# Changing a nanobody against a Pseudoroseomonas hydrolase

A tryptophan, the only one at the binding site, sits in a helix of our target, an alpha/beta hydrolase from Pseudoroseomonas cervicalis. The site also spans other helices, loops and a beta strand. The binder is a 124-residue nanobody.

Target: MADYVAQARTALMQAGGPVVAIGHSLGALVAQRLLLEPRLRAAALLAPVPPEGLWLSSTRLALTDPALWAEAARMDAPPGSTPPELAPALFGAGMPVPLARDYAARLGGESRTALLEAQLPQPVPYGWLHGRPVLVLGAGEDRLIPEDAVRRCALWHGRHAEFLPGHGHLMMLEPGWPALADRLIAWLQALPG

Starting nanobody: QVQLQQSGGGLVQAGGSLRLSCAASGRTFSNADNGWFRQAPGKEREFVGGIYWIGGPTTYADSVRGRFTISRDDAKATVYLQMNSLKPEDTAVYYCATAKGVSKLSFGLYLLIWGQGTQVTVSS

Predicted complex (target, then binder):
């Protein structure tokens, strides 16, 4: 986590003006950790890792779907890891299976340190402290970041969670991605300043 | 540092044309989505159109579809907005924007940066 946050902070400080962050999953957690940075005007959080981390969600998954939990626990596997069996968990029901498998085969592993740290609470400022506009947008069929985790993330920032029906965790890769784009554009249009 | 330098605005008669330019300074123009927004006095910001970095499709607001065209010159690190058949309702400050990726596609973070704006005034 610290390395990802430091890289994002460096990119943020090199921008020539105010910045809007758009983060997905772990990238949304990185964006949340930067909400006190002077150059960060606003953040859109897509299927976010919540401020309390994923340990509660991971524990629930282990109890309710042990097979999926075992596959998700292997996401920190060596480079070239690619469980095609994970593909159904990453996408909504509307995603063609051959396309889901193709994308899953291309996914690389994340840093083991970052994945372990993401299980634990992160130093994220509360909404009343940072005062920045935040969009919190979950996927209605996301099996990795459950609806309650997205709602707790939204509450942390003083917002209400919104959900895209029919989408899984990798919503930007699904045929329905225009609904995601439309919502982001509408939010950007409504931003003050 | 990355900055967006906008140019090409001004005053034009209704039915006329203008071409706006947005040049990115700094090292990386690749892996950036580009877009245009506009804001008329006393109105909310309006999305005009965008172009995706992976040779992807352009998209346009209904109010400008068929009249405005977005193009990109990667060699010059420049995005263009060609505005044809201009109407008084197109009078606004036009902002270019770029969204630069910081991490991998699947678990990514994008930073959206704006230009300072270019005035376009369309007289009737």

Structures and outcomes here are computed, so they are plausible estimates rather than measurements. Numbering runs sequentially along each chain, not by an antibody scheme.

Initially, the binder's CDR3 loop pairs its backbone with target V20, I22 and H24, while framework residues F37, R45 and F47 lie near target I185, L188 and Q189. Each candidate is compared with the baseline, the best design so far. Changes always refer to the binder.

## L111T

In CDR3, L111 rests against target A11, V19 and A21. Threonine is predicted to weaken binding greatly. The binder no longer settles into a reliable pose, probably because a short, polar side chain cannot fill this hydrophobic space.

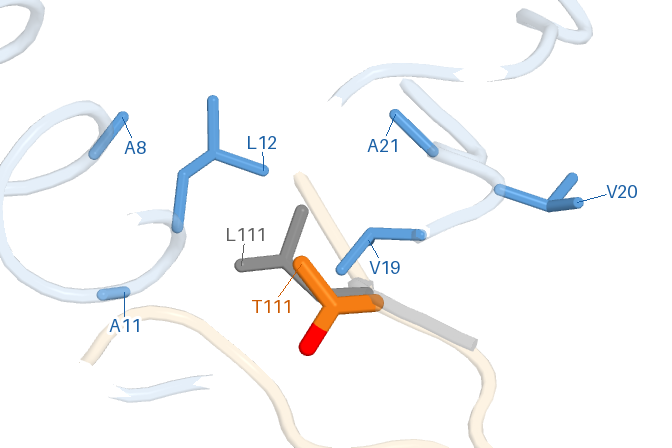
L111T near target A11, V19 and A21, with the old side chain gray, the new one orange and target residues blue. Throughout, dashed lines are the polar contacts of just the one model drawn; some don't hold up in repeat predictions, and the text doesn't count them.

## L112F

Neighboring L112 forms a backbone hydrogen bond with target V20 and touches both V20 and L188. The candidate ranks lower. Phenylalanine keeps the bond but trades target L188 for I22, suggesting that a rigid ring fits less well.

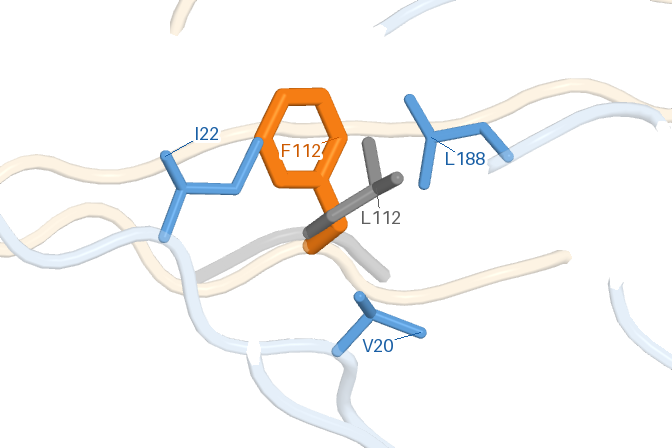
L112F with target V20, I22 and L188.

## S106F + F107H

Within CDR3, S106 has no lasting contact, while F107 meets target S25 and E110. The pair is predicted to be neutral. F106 reaches target Y4, G27 and V30, but H107 only grazes E110, so gain and loss may cancel.

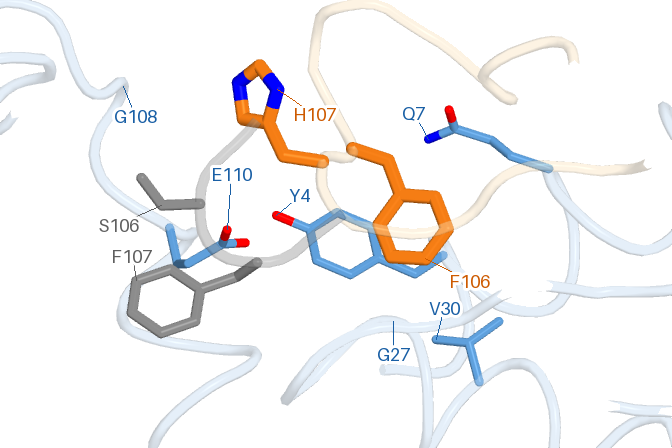
S106F + F107H with target Y4, G27, V30 and E110, the old binder overlaid on the new pose.

## G108E

G108 of CDR3 pairs its backbone with target H24. Predicted affinity holds steady with glutamate. The bond survives, as a main-chain interaction can, and binder S106 gains a hydrogen bond to target E110 without evident benefit.

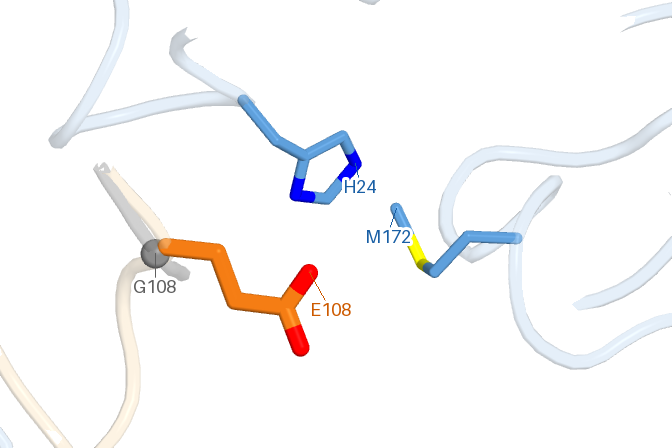
G108E with target H24 and M172.

## P57R + L105F

Neither P57 in CDR2 nor L105 in CDR3 touches the target consistently. Together the changes are predicted to strengthen binding, and both enter the baseline. R57 stays free, F105 meets target Y4 and Q7, and binder V102 adds target A11. The aromatic packing could explain the gain, but neither change is tested alone.

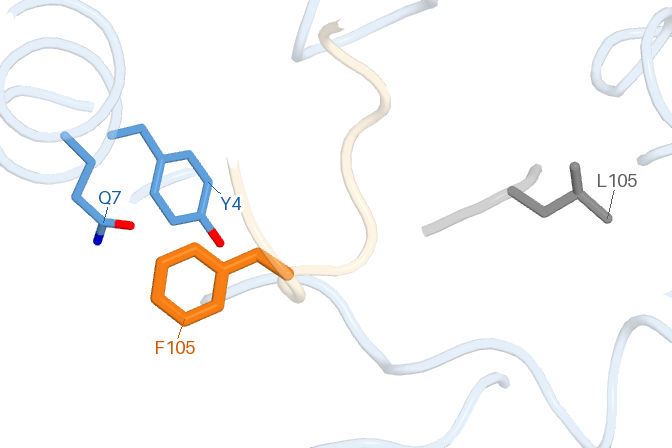
L105F with target Y4 and Q7, the old binder overlaid on the new pose.

## W53S + L109F

W53 in CDR2 lacks a stable contact, and L109 in CDR3 touches target V30. This candidate ranks about level. S53 remains unengaged, while F109 spreads across target A8, A21, G27, V30 and A31. Binder V2 loses its backbone bonds to target Q14 and G16, perhaps offsetting that packing.

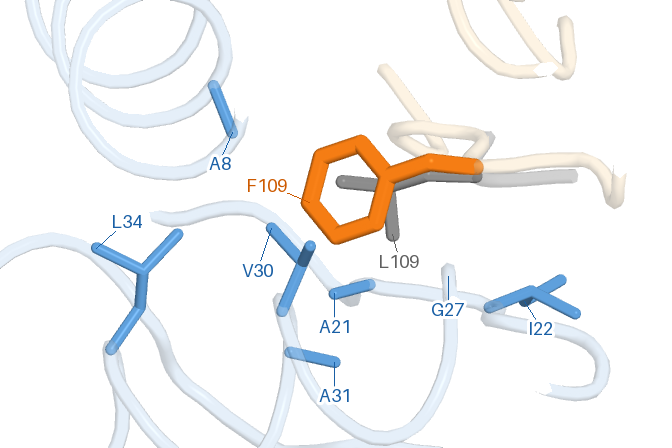
L109F with target A8, A21, G27, V30 and A31.

## L109F + Y110Q

L109 again starts against target V30, and Y110 pairs its backbone with target I22. The calculation shows no preference. Q110 keeps the bond and F109 spreads as before. In both F109 candidates, binder V102 loses target A8, so the ring may displace existing packing.

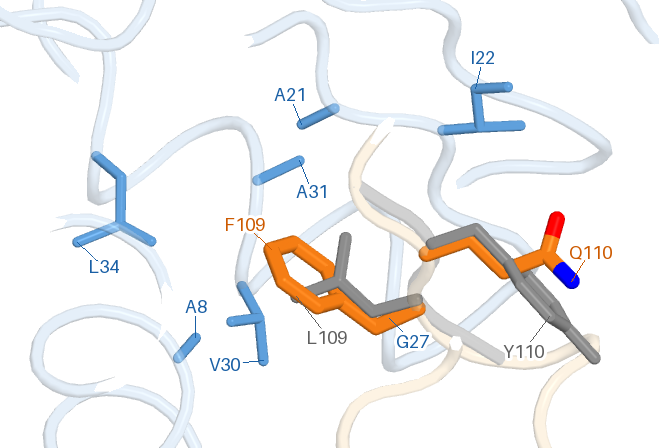
L109F + Y110Q with target A8, A21, I22 and V30.

## V102S

V102 in CDR3 lies against target A8 and A11. Predicted affinity falls with serine. It holds neither contact, likely because a small hydroxyl side chain is a poor partner for alanine methyl groups.

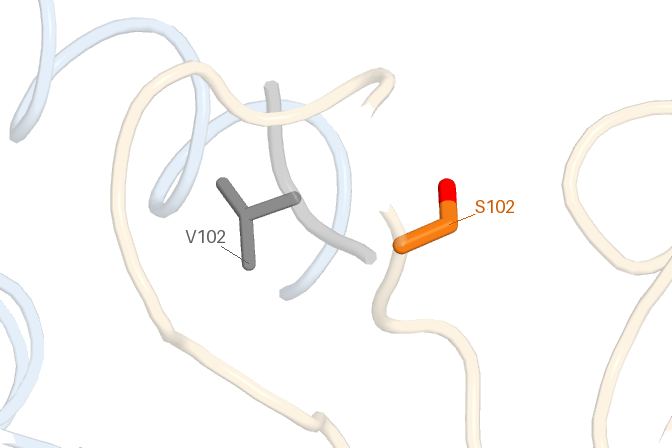
V102S with the old binder overlaid on the new pose and no target residue close enough to draw.

## Y52R

In the baseline, Y52 of CDR2 leans on the target's tryptophan, W177. Arginine is predicted to be neutral. It finds no steady partner, which suggests the tyrosine's contact contributes little.

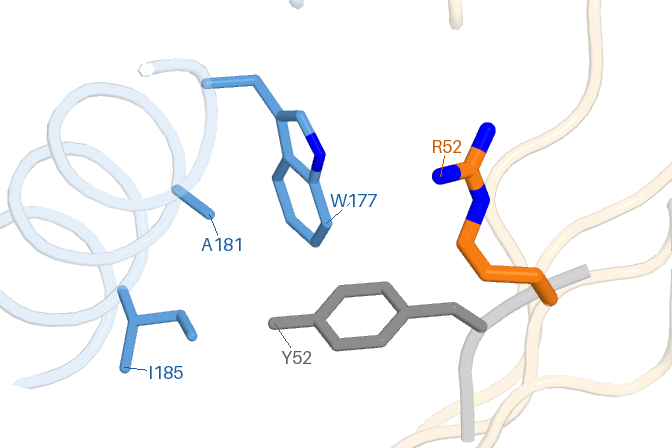
Y52R with target W177, A181 and I185.

## Y52R + G55D

Y52 touches target W177, while nearby G55 makes no regular contact. The combination ranks higher and becomes the baseline. R52 now lies against W177 and hydrogen-bonds to the backbone of target M172, while D55 brushes W177. Since arginine alone makes no difference, the aspartate appears necessary, possibly by organizing CDR2.

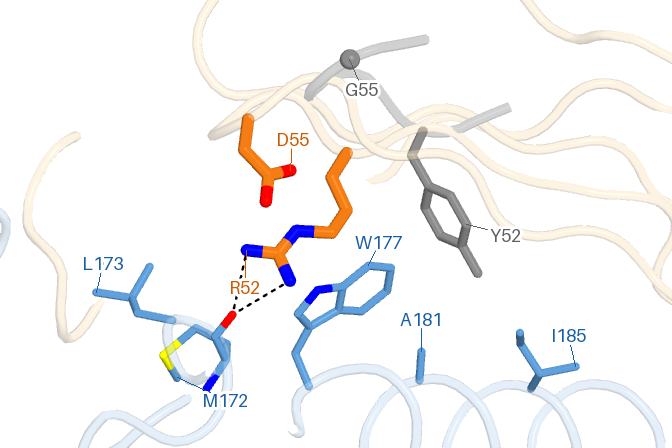
Y52R + G55D with target M172, L173 and W177.

## Y110Q

Y110 contacts target I22 through the backbone. On its own, glutamine is favored by the calculation and is carried forward. The same bond remains, so the contacts do not explain the gain. The earlier neutral result involved F109 and a different baseline.

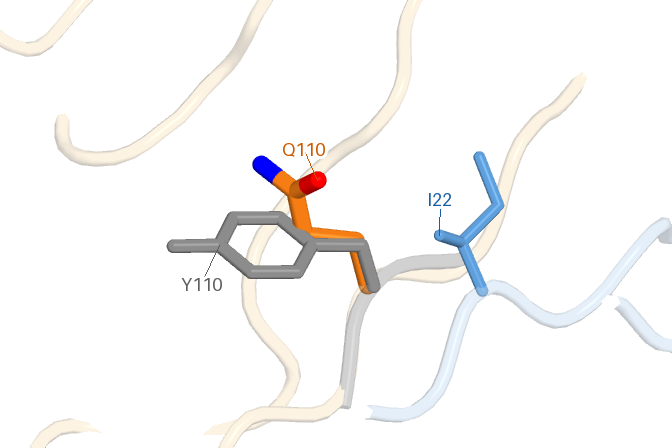
Y110Q with target I22.

## D55S

D55 has no persistent target contact in this baseline. Predicted affinity drops sharply with serine. S55 is also unengaged, but binder R52 loses its bond to target M172, and binder L111 loses target L12. The aspartate may therefore act indirectly.

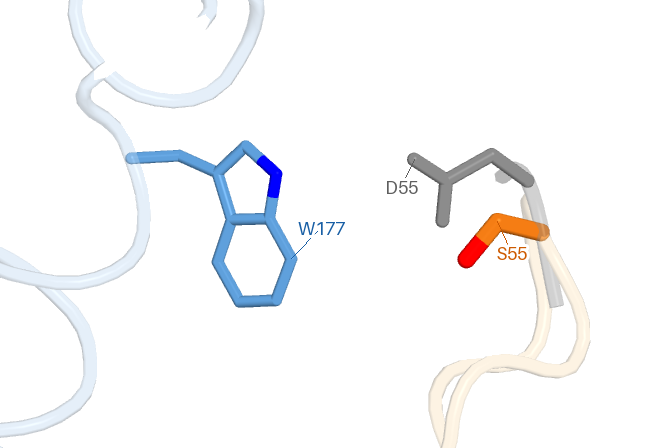
D55S with target W177.

## L112F

L112 still pairs with target V20 and touches V20 and L188. Phenylalanine is disfavored in this background too. It retains those contacts, but binder F37 loses target L188 and binder R45 loses a bond to the backbone of target L191. Again, the ring seems to fit awkwardly.

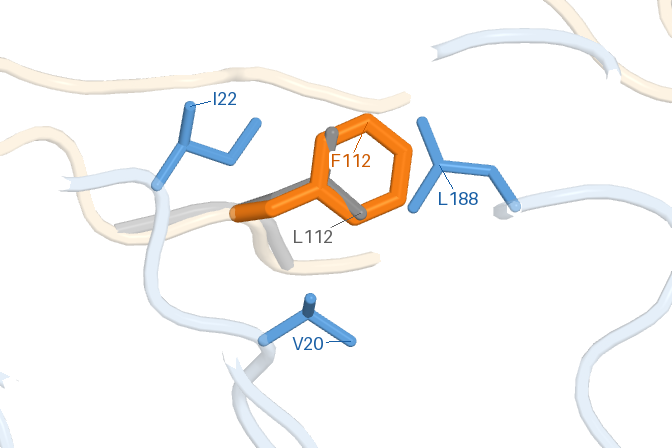
L112F with target V20, I22 and L188.

## R52Y + Q110Y

R52 engages target M172 and W177, and Q110 pairs with target I22. Restoring both tyrosines is predicted to be deleterious. The W177 and I22 contacts persist, but the M172 bond disappears. That loss may matter, though undoing Y110Q could itself account for the decline.

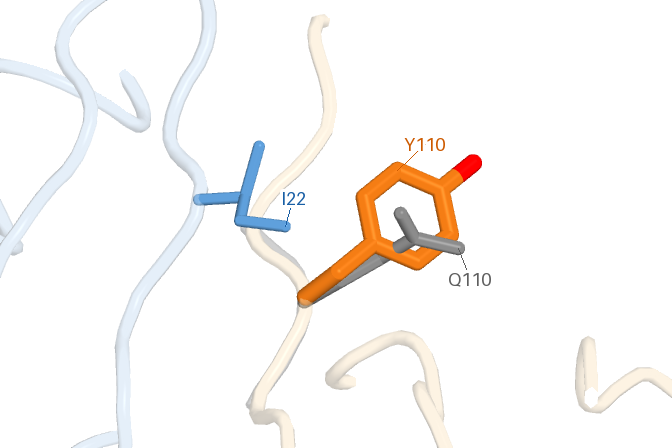
Q110Y with target I22.

## S103R

S103 in CDR3 only skims target Q7. Predicted affinity rises with arginine, which joins the baseline. Its long side chain reaches target Y4, an aromatic partner that plausibly suits the flat guanidinium group. Binder V102 also gains a backbone hydrogen bond to target Q7, and binder I54 meets target Y103.

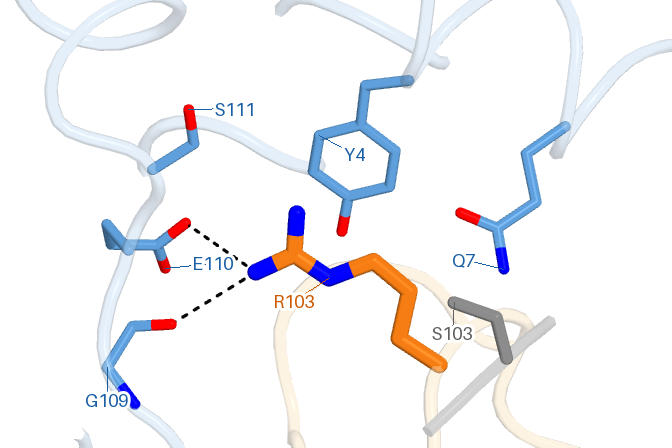
S103R with target Y4, Q7 and E110.

## I54Q

I54 in CDR2 nestles against target Y103 and L173, with a backbone hydrogen bond to target R106. This candidate ranks lower. Glutamine keeps only glancing contact with Y103 and L173, and binder R52 loses its bond to target M172. The patch probably prefers a nonpolar side chain.

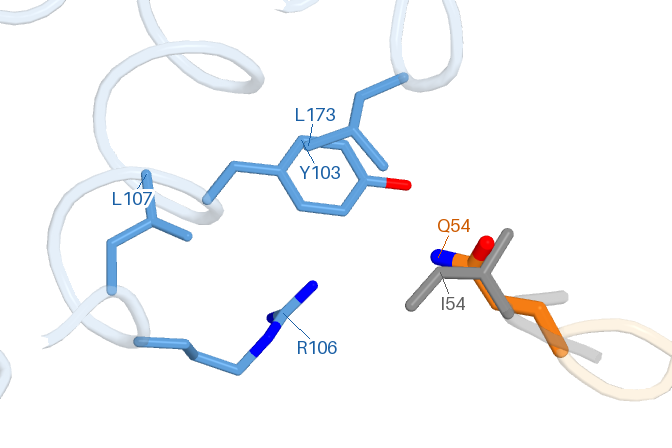
I54Q with target Y103, R106 and L173.

## D55G

D55 now lightly touches target Y103. Returning to glycine is predicted to weaken binding substantially. That contact goes, as does binder V102's bond to target Q7, though these losses hardly explain so large an effect. With serine also disfavored, the carboxylate may help shape the loop.

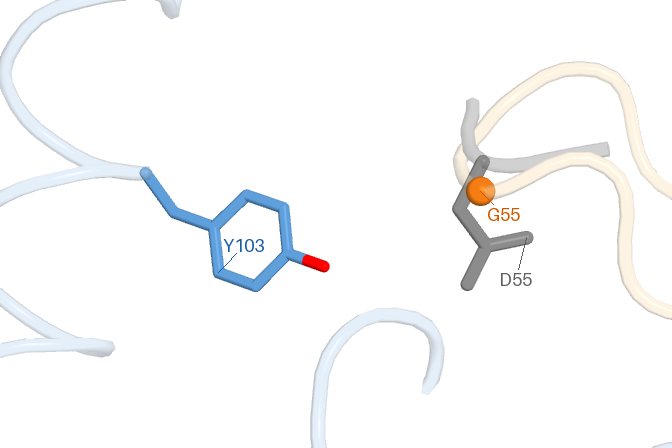
D55G with target Y103.

## V102P + I113L

V102 touches target Q7 and A8 and bonds to Q7 through its backbone, while I113 in CDR3 grazes target A15, P18 and V19. The pair is disfavored by the calculation. L113 settles against A15, but P102 disengages and binder R103 loses target Y4. Proline's constrained backbone is a plausible cause, although the changes are not separated.

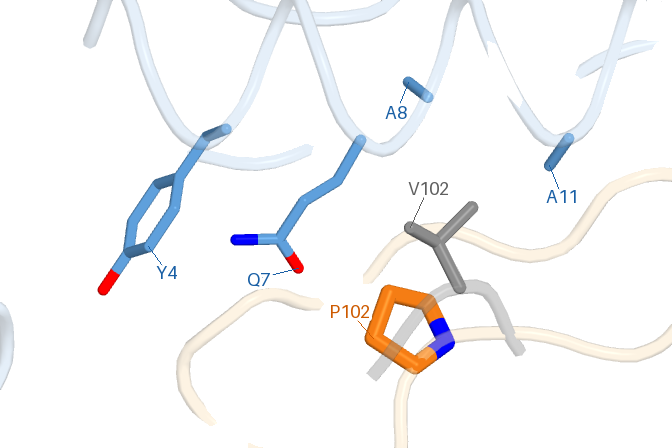
V102P with target Y4, Q7, A8 and A11.

## The resulting design

The best design carries Y52R + G55D + P57R + S103R + L105F + Y110Q. It ranks far higher than the start, with a confidently predicted interface.

Final nanobody: QVQLQQSGGGLVQAGGSLRLSCAASGRTFSNADNGWFRQAPGKEREFVGGIRWIDGRTTYADSVRGRFTISRDDAKATVYLQMNSLKPEDTAVYYCATAKGVRKFSFGLQLLIWGQGTQVTVSS

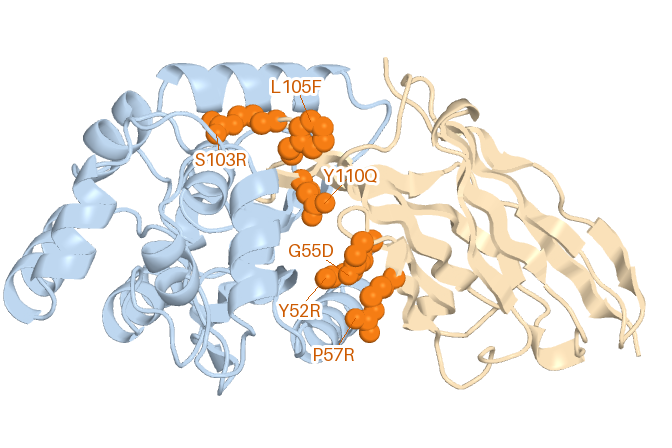
The final complex, with the target pale blue, the binder pale orange and changed side chains as orange spheres.

## What this target wants

The predictions favor a CDR3 that pairs its backbone with target V20, I22 and H24 through binder positions 112, 110 and 108. Leucine suits the hydrophobic spaces at 111 and 112, and glutamine is preferred to tyrosine at 110. Binder V102 and R103 cover the helix bearing target Y4, Q7 and A8. Framework F37 and F47 stay against target I185, L188 and Q189, although neither is varied.

In CDR2, the calculation favors isoleucine at 54 against target Y103 and L173, and especially aspartate at 55, alongside R52 reaching target M172 and W177. Binder R57 and F105 are supported only as a pair.

The predictions argue against threonine at binder position 111, phenylalanine at 112, serine and possibly proline at 102, glutamine at 54, and serine or glycine at 55. Candidates with extra aromatic bulk at 106 or 109 add contacts without a predicted gain.